Reshaping a nanobody against a TF-B3 domain-containing protein

Our target was a TF-B3 domain-containing protein from Hyphomicrobiales, possibly just one domain of it: MTNLNDLTPKFRHVRLLLAREKDHPGGDREEGYDVLAPLKSDGRIDAEEWKSHRASCRVRRFRTGEEDLVGRLRRKPGGQWYFDYAEGDRDDEIGFHFGDERFVTGEYVSIERNGAMHTYQVARVERP

Our starting binder was this nanobody: QVQLVESGGGLVQAGGSLRLSCAASGATSTLASMTWFRQAPGKEREFVAAVYGKSGSTTYLPSVKGRFTISRDNAKNTVYLQMSSLKPEDTAVYYCGGLSVLFGPSGWLHYYWGQGTQVTVSS

Modelled complex:
């Protein structure tokens, strides 16, 4: 069993909140993601540190009125990031992935989901 | 499940030293990091120092680097903050924080906090 409690000084707890969009007029705090992952100084995920500490790189989806989904941060061979939930894929999480985004408080990130791009605000980036 | 208790705060003259202690009890084997924060009146809580993982890697707020040293005694489940060359701007309530990472299909992060210990540095 790998070391499940192994974090490094690069780890950050990132909170993403769905921004206001046509399909989500509330663009609100009702849904988003928590991500525990190592970040470089520019706010991008440190892929080498992630590789060394995969078990510690966790994600949680929260959405008002629904149970949380908990999973792991994974990377596709082409360099895109995605979430691998313990409960498996969900219809509304199909094709969820994002590129080399910057996670800096107050900035926005674009994430593809269900064939469409969605914008999330980086609400917090905190040391765990 | 984890309790954190700080001690060692007090009044000290500028240039002096203090050692803060944070004793952890309960399910301490789940802790992935232990951190010191501080909060002065009217200011936001500020990160001071942390120790991470089995390796014990550390990081510090730049303004305290070289003056403060965080260390961990795993046998006592205690983390220390050795503060030297104290300045009046170090006056704050110092909080010990801990993070447990719970793995498994439904596990998530748990943050723990102590109640804080006052440090006052007089000129």
């Amino acid at each position: 069993m790998t070391n499940l409690n192994d974090l490094t000084p690069k780890f950050r707890h990132v909170r993403l909140l769905l921004a206001r969009e046509k399909d989500h007029p509330g663009g609100d705090r009702e849904e988003g993601y928590d991500v525990l992952a190592p970040l470089k100084s520019d706010g991008r995920i440190d892929a080498e540190e992630w590789k060394s500490h995969r078990a510690s790189c966790r994600v949680r989806r929260f959405r008002t009125g629904e149970e949380d989904l908990v999973g792991r941060l994974r990377r596709k061979p082409g360099g895109q990031w995605y979430f691998d939930y313990a409960e498996g894929d969900r219809d509304d999480e199909i094709g969820f992935h994002f590129g080399d985004e910057r996670f800096v408080t107050g900035e926005y990130v674009s994430i593809e989901r269900n064939g469409a791009m969605h914008t999330y605000q980086v609400a917090r980036v905190e040391r765990p | 499940q984890v309790q954190l208790v700080e001690s060692g705060g007090g009044l000290v003259q500028a240039g002096g030293s203090l050692r803060l202690s944070c004793a952890a009890s309960g399910a301490t084997s789940t802790l992935a990091s232990m951190t010191w924060f501080r909060q002065a009146p009217g200011k936001e809580r500020e990160f001071v120092a942390a120790v991470y993982g089995k390796s014990g890697s550390t990081t510090y707020l730049p303004s305290v680097k070289g003056r403060f040293t965080i260390s961990r005694d795993n046998a006592k489940n205690t983390v220390y903050l050795q503060m030297s060359s104290l300045k009046p701007e170090d006056t704050a309530v110092y909080y010990c924080g801990g993070l447990s990472v719970l793995f498994g299909p439904s596990g998530w992060l748990h943050y723990y906090w102590g109640q804080g210990t006052q440090v006052t540095v007089s000129s």

Let's look at the site, numbering each chain sequentially rather than by an antibody scheme. The nanobody's CDR1 and CDR2 lay against the target's N-terminal loop, from N3 to P9. Its CDR3 reached across target strand residues H13, D34, L36 and R58 to R60, and the target's last two residues, R127 and P128, met both CDR3 and the framework. Every structure and binding effect here came from computation, not from measurement.

Design 1. As a result of F103R+W108L, a great deal of predicted affinity was lost. F103 had rested on target L4, A55 and R58, while W108 covered target D34, R58, V59 and R60. The variant found no reliable binding position. A positive charge near target R58 and the loss of a broad ring were both plausible causes.

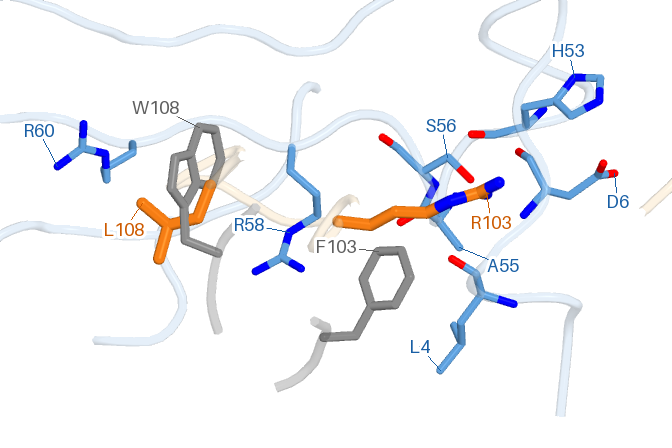
F103R+W108L laid onto the earlier pose near target L4, R58 and R60, with old side chains gray, new ones orange and target residues blue. The close-ups each come from a single predicted structure, whose polar contacts are dashed; the text goes by what most predictions agree on, which may be fewer bonds.

Design 2. With G53Y+S106F, the binder was predicted to grip the target far worse. G53 had only grazed target D6 and L7, and S106 target V70. No dependable complex emerged, perhaps because one or both of these small residues left no room for a ring.

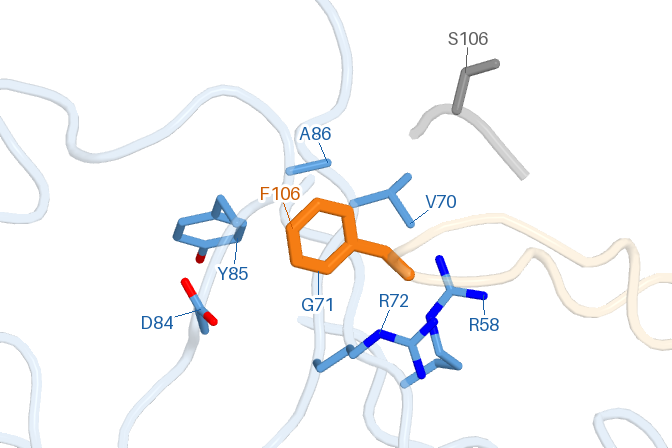
S106F laid onto the earlier pose near target R58, V70 and A86.

Design 3. Y52I+L109N seemed highly unfavorable to modelled binding. Y52 had lain along target L7, T8 and P9, and L109 against target H13 and L36. The new arrangement was uncertain, but we had given up a flat ring and made a hydrophobic contact polar, and either could have hurt.

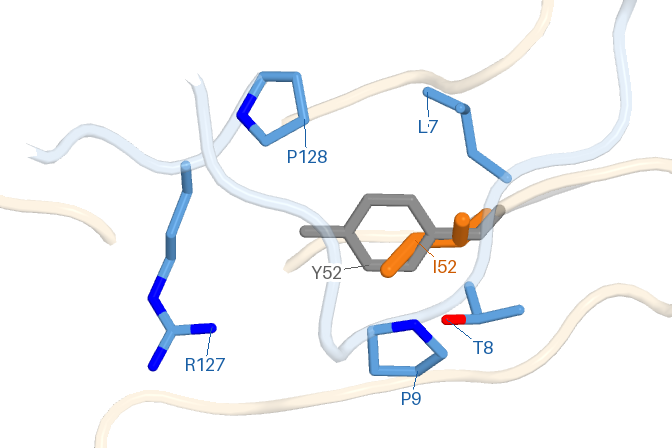
Y52I laid onto the earlier pose beside target L7, T8 and P9.

Design 4. Y52L+K54Y cost much of the expected affinity. Leucine replaced the ring on target L7 to P9, and tyrosine replaced the lysine beside target N3. Again the binder could not be placed with confidence, hinting that hydrophobicity alone was not enough at 52.

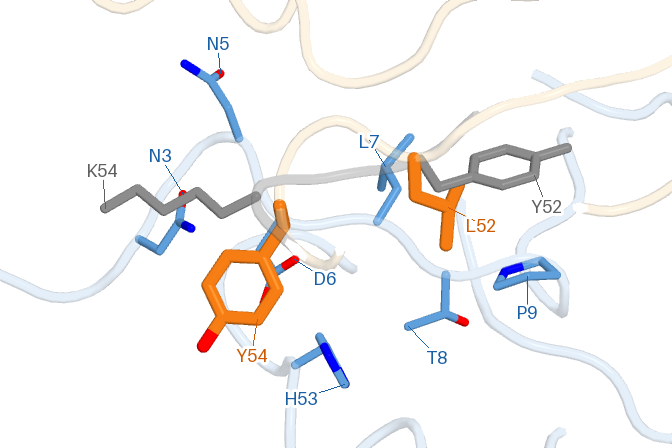
Y52L+K54Y laid onto the earlier pose along target N3 to P9.

Design 5. With Y52W+K54D, the predicted grip was worse. This time 52 stayed aromatic, yet no trustworthy pose resulted. Tryptophan may have fitted poorly against target L7 to P9, or aspartate, replacing the lysine by target N3, may have been repelled by target D6.

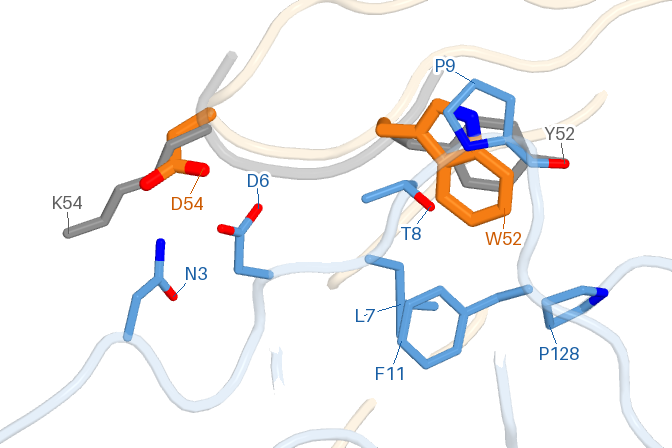
Y52W+K54D laid onto the earlier pose near target N3, D6 and P9.

Design 6. Y52R+T59F appeared very unfavorable in the prediction. Both original residues had touched target P9, and the variant had no well-defined pose. Tyrosine rings often pack well on proline, so a flexible, charged arginine may have been a poor substitute, though the bulk at 59 could also have mattered.

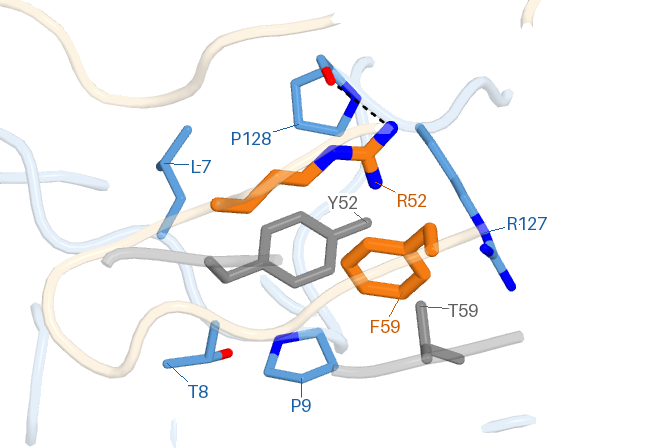
Y52R+T59F beside target P9, R127 and P128.

Design 7. As a result of T30S+W108P, computed affinity fell, and the binding position became uncertain. T30 had merely brushed target N5, so suspicion fell on 108. Proline could hardly cover target D34 and R58 to R60 as tryptophan had, and it also constrains the backbone.

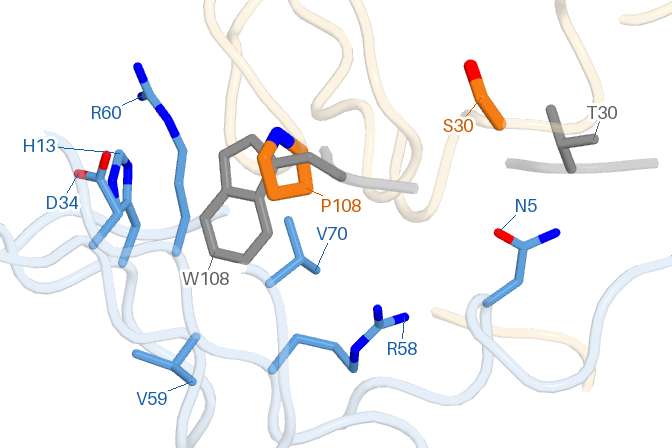
T30S+W108P near target N5, D34, R58 and R60.

Design 8. With T59L+F103L, the binder was predicted to grip far better, and this became the working design. Residue 59 moved from target P9 to R127, whose long aliphatic stem can suit leucine. L103 kept target L4 and A55 but let go of R58. Elsewhere, binder Y52 gained packing and a backbone hydrogen bond at target P128, and V101 met target R58, while L102 lost its hydrogen bond to that arginine and Y111 left P128. The binder had apparently reseated itself, though we could not divide the credit between the mutations.

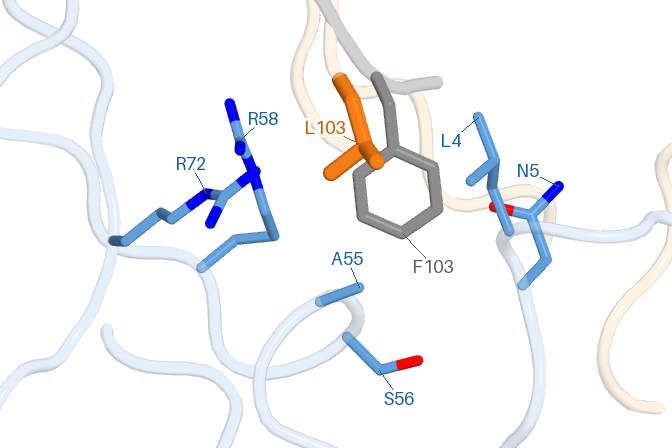
F103L among target L4, A55 and R58.

Design 9. In the new working design, L99V+L103F seemed strongly unfavorable to computed binding. V99 still touched target P128, and phenylalanine regained target R58. But binder T35 and Y52 both lost their hydrogen bonds to the P128 backbone. Returning the ring, or shortening 99, may have undone the new seating.

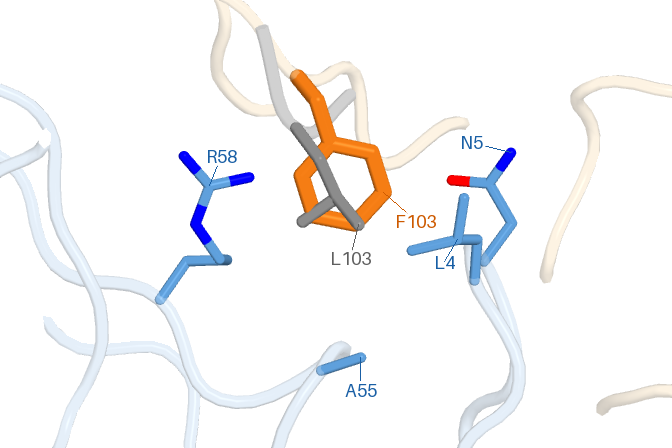
L103F among target L4, A55 and R58.

Design 10. After S29P+L59M, predicted affinity was neither gained nor lost, so the working design stayed. Position 29 had no lasting contact either way, and methionine touched target P9 instead of R127. Binder Y52 released target P128, but S33 bonded to it, and L99 and V101 engaged target L4. These exchanges may have cancelled out.

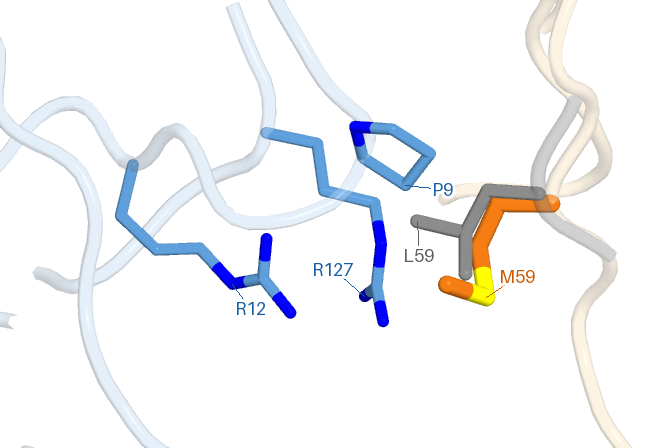
L59M near target P9, R12 and R127.

Design 11. With S33Y+W108E, the modelled grip was much worse, and no convincing pose remained. S33 had sat just within reach of target L7 and P128, where tyrosine might crowd. Glutamate removed the ring that by now also covered target V70, and put a negative charge near target D34.

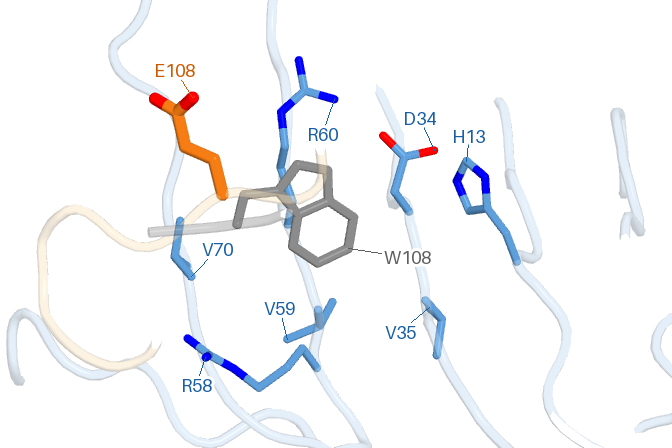
W108E near target D34, R58, R60 and V70.

Design 12. Y52F+L102E looked very unfavorable to predicted binding. Residue 102 only skimmed target R58, before and after. F52 kept the packing on target L7 to P9 but, lacking a hydroxyl, lost P128, and binder T35 lost its bond there too. That pointed to the hydroxyl as an anchor.

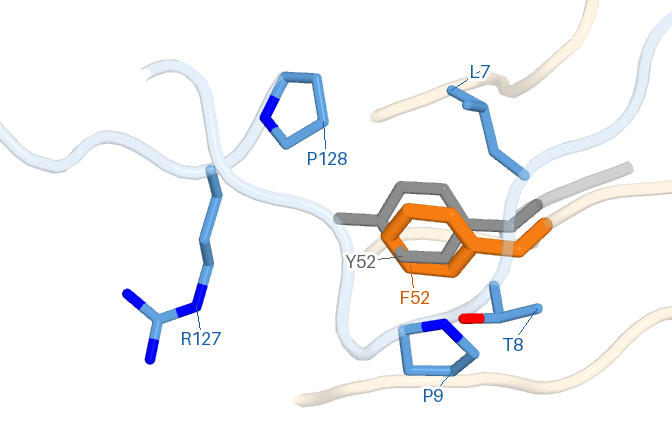
Y52F between target P9 and P128.

Design 13. As a result of A32L+L103R, expected affinity dropped. L32 kept target L7 and added N3, but R103 abandoned target L4 and A55 and found no stable partner. That small nonpolar patch probably had little to offer a charged side chain.

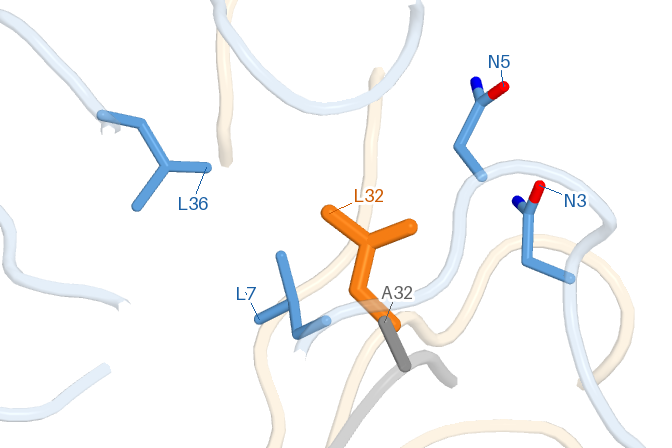
A32L near target N3, N5 and L7.

Design 14. With A32G+T35A, the binder was predicted to hold on far less well. Without its methyl group, residue 32 hardly reached target L7. A35 lost threonine's hydrogen bond to target P128 and made no contact in return, and binder Y52 also came off P128. Both ends of the target seemed to have loosened.

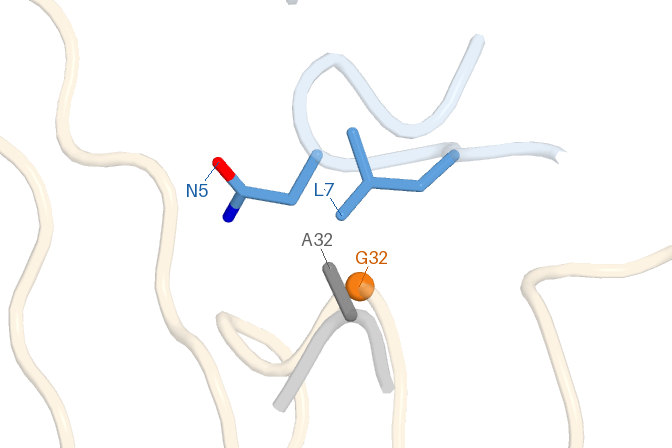
A32G beside target N5 and L7.

Design 15. K54R+L102A seemed inconsequential for computed binding and was not kept. R54 retained the backbone hydrogen bond to target D6, adding a salt bridge to it and a hydrogen bond to the backbone of target M1. A102 bonded to target R58 through its own backbone. The contacts did not explain why these additions brought no gain.

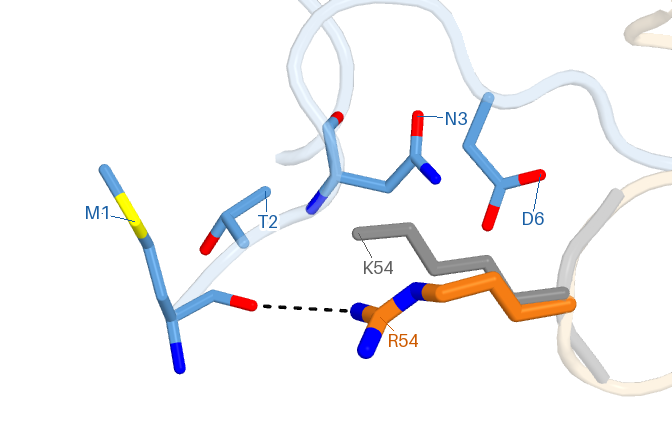
K54R near target M1 and D6.

Design 16. As a result of L102E+S106G, predicted affinity rose, and both mutations joined the working design. E102 still only grazed target R58, with no salt bridge. G106 came lightly against target R58, V70 and A86, where serine had made no regular contact, and binder L103 gained a backbone hydrogen bond to R58. Glycine may have let the loop settle closer. Since L102E was also in design 12, that earlier loss now looked more like the work of Y52F.

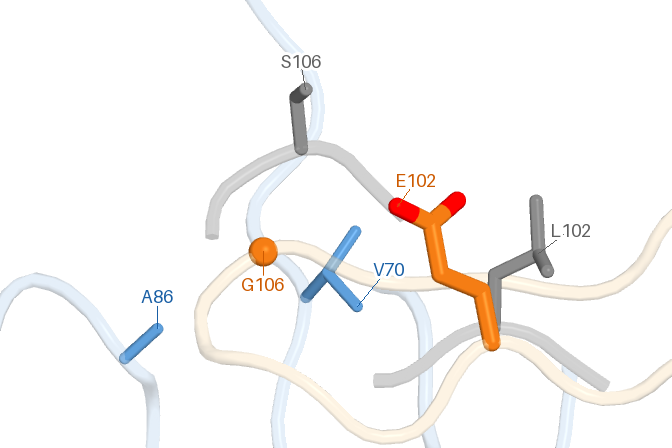
L102E+S106G, shown with target V70 and A86.

Design 17. With Y52R+L103T, the expected grip was far worse, and the binder had no credible placement. Y52 had spanned target L7 to P9 and P128, while L103 had packed against target L4, N5 and A55. Arginine likely could not reproduce that bridge, and threonine offered less nonpolar surface.

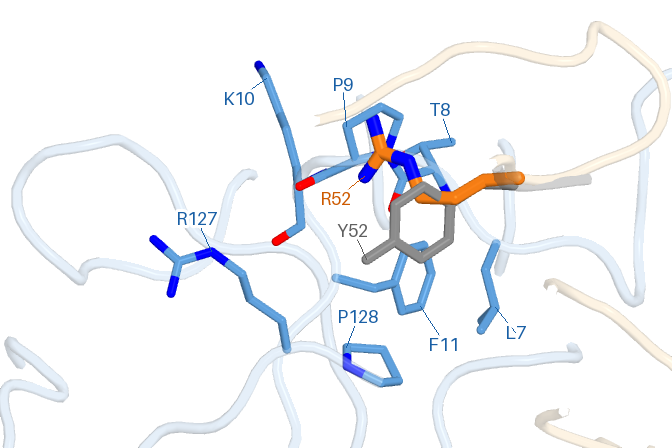
Y52R laid onto the earlier pose near target L7, P9 and P128.

Design 18. T28I+T35P appeared favorable to predicted binding, and both were carried forward. Position 28 stayed clear of the target. P35 traded threonine's hydrogen bond for packing on target P128, and binder S33 now bonded to that backbone. Binder L99 packed on target L4 and V101 paired with it backbone to backbone, although V101 left target R58 and L103 left N5 and A55. Unlike alanine, proline kept 35 in touch with P128, which may explain the difference.

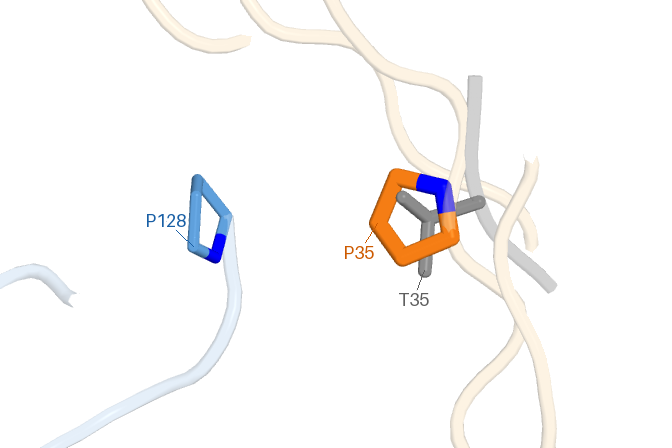
T35P beside target P128.

That left us with the best design, carrying T28I+T35P+T59L+L102E+F103L+S106G, with a confidently modelled interface and far better predicted binding than at the start: QVQLVESGGGLVQAGGSLRLSCAASGAISTLASMPWFRQAPGKEREFVAAVYGKSGSTLYLPSVKGRFTISRDNAKNTVYLQMSSLKPEDTAVYYCGGLSVELGPGGWLHYYWGQGTQVTVSS

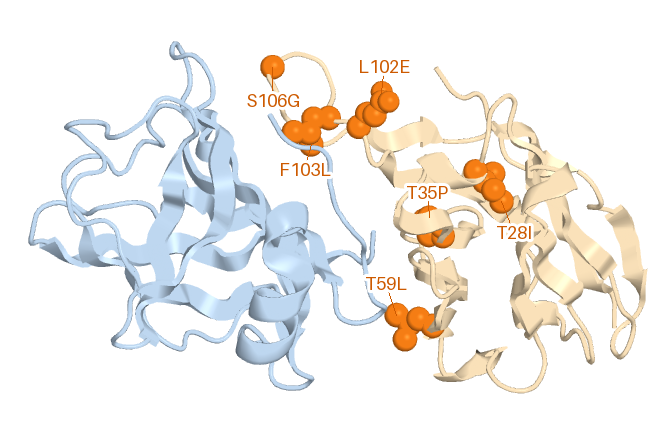
The final complex, with the target pale blue, the binder pale orange and the mutated side chains as orange spheres.

So what does this target want? The predictions favor a binder that holds both ends of its chain. Tyrosine at binder position 52 joined them, with its ring on target L7 to P9 and a hydrogen bond to the P128 backbone. Around it, S33 and P35 held target P128, while F47 and L59 packed on target R127 and R45 formed a salt bridge with E126. At the other end, the models favor nonpolar side chains: binder A32 on target L7, and L99, L103 and L109 around target L4. Across the strands, they favor tryptophan at 108, over target D34 and R58 to R60, with a small residue at 106, while binder Y111 held target H13.

The predictions argue against replacing binder Y52 or W108, putting arginine at 103, trimming 32 and 35 together, or adding rings at 33, 53 or 106. Position 102 seemed more forgiving. Because the mutations always came in pairs, each of these single-position preferences remains an inference.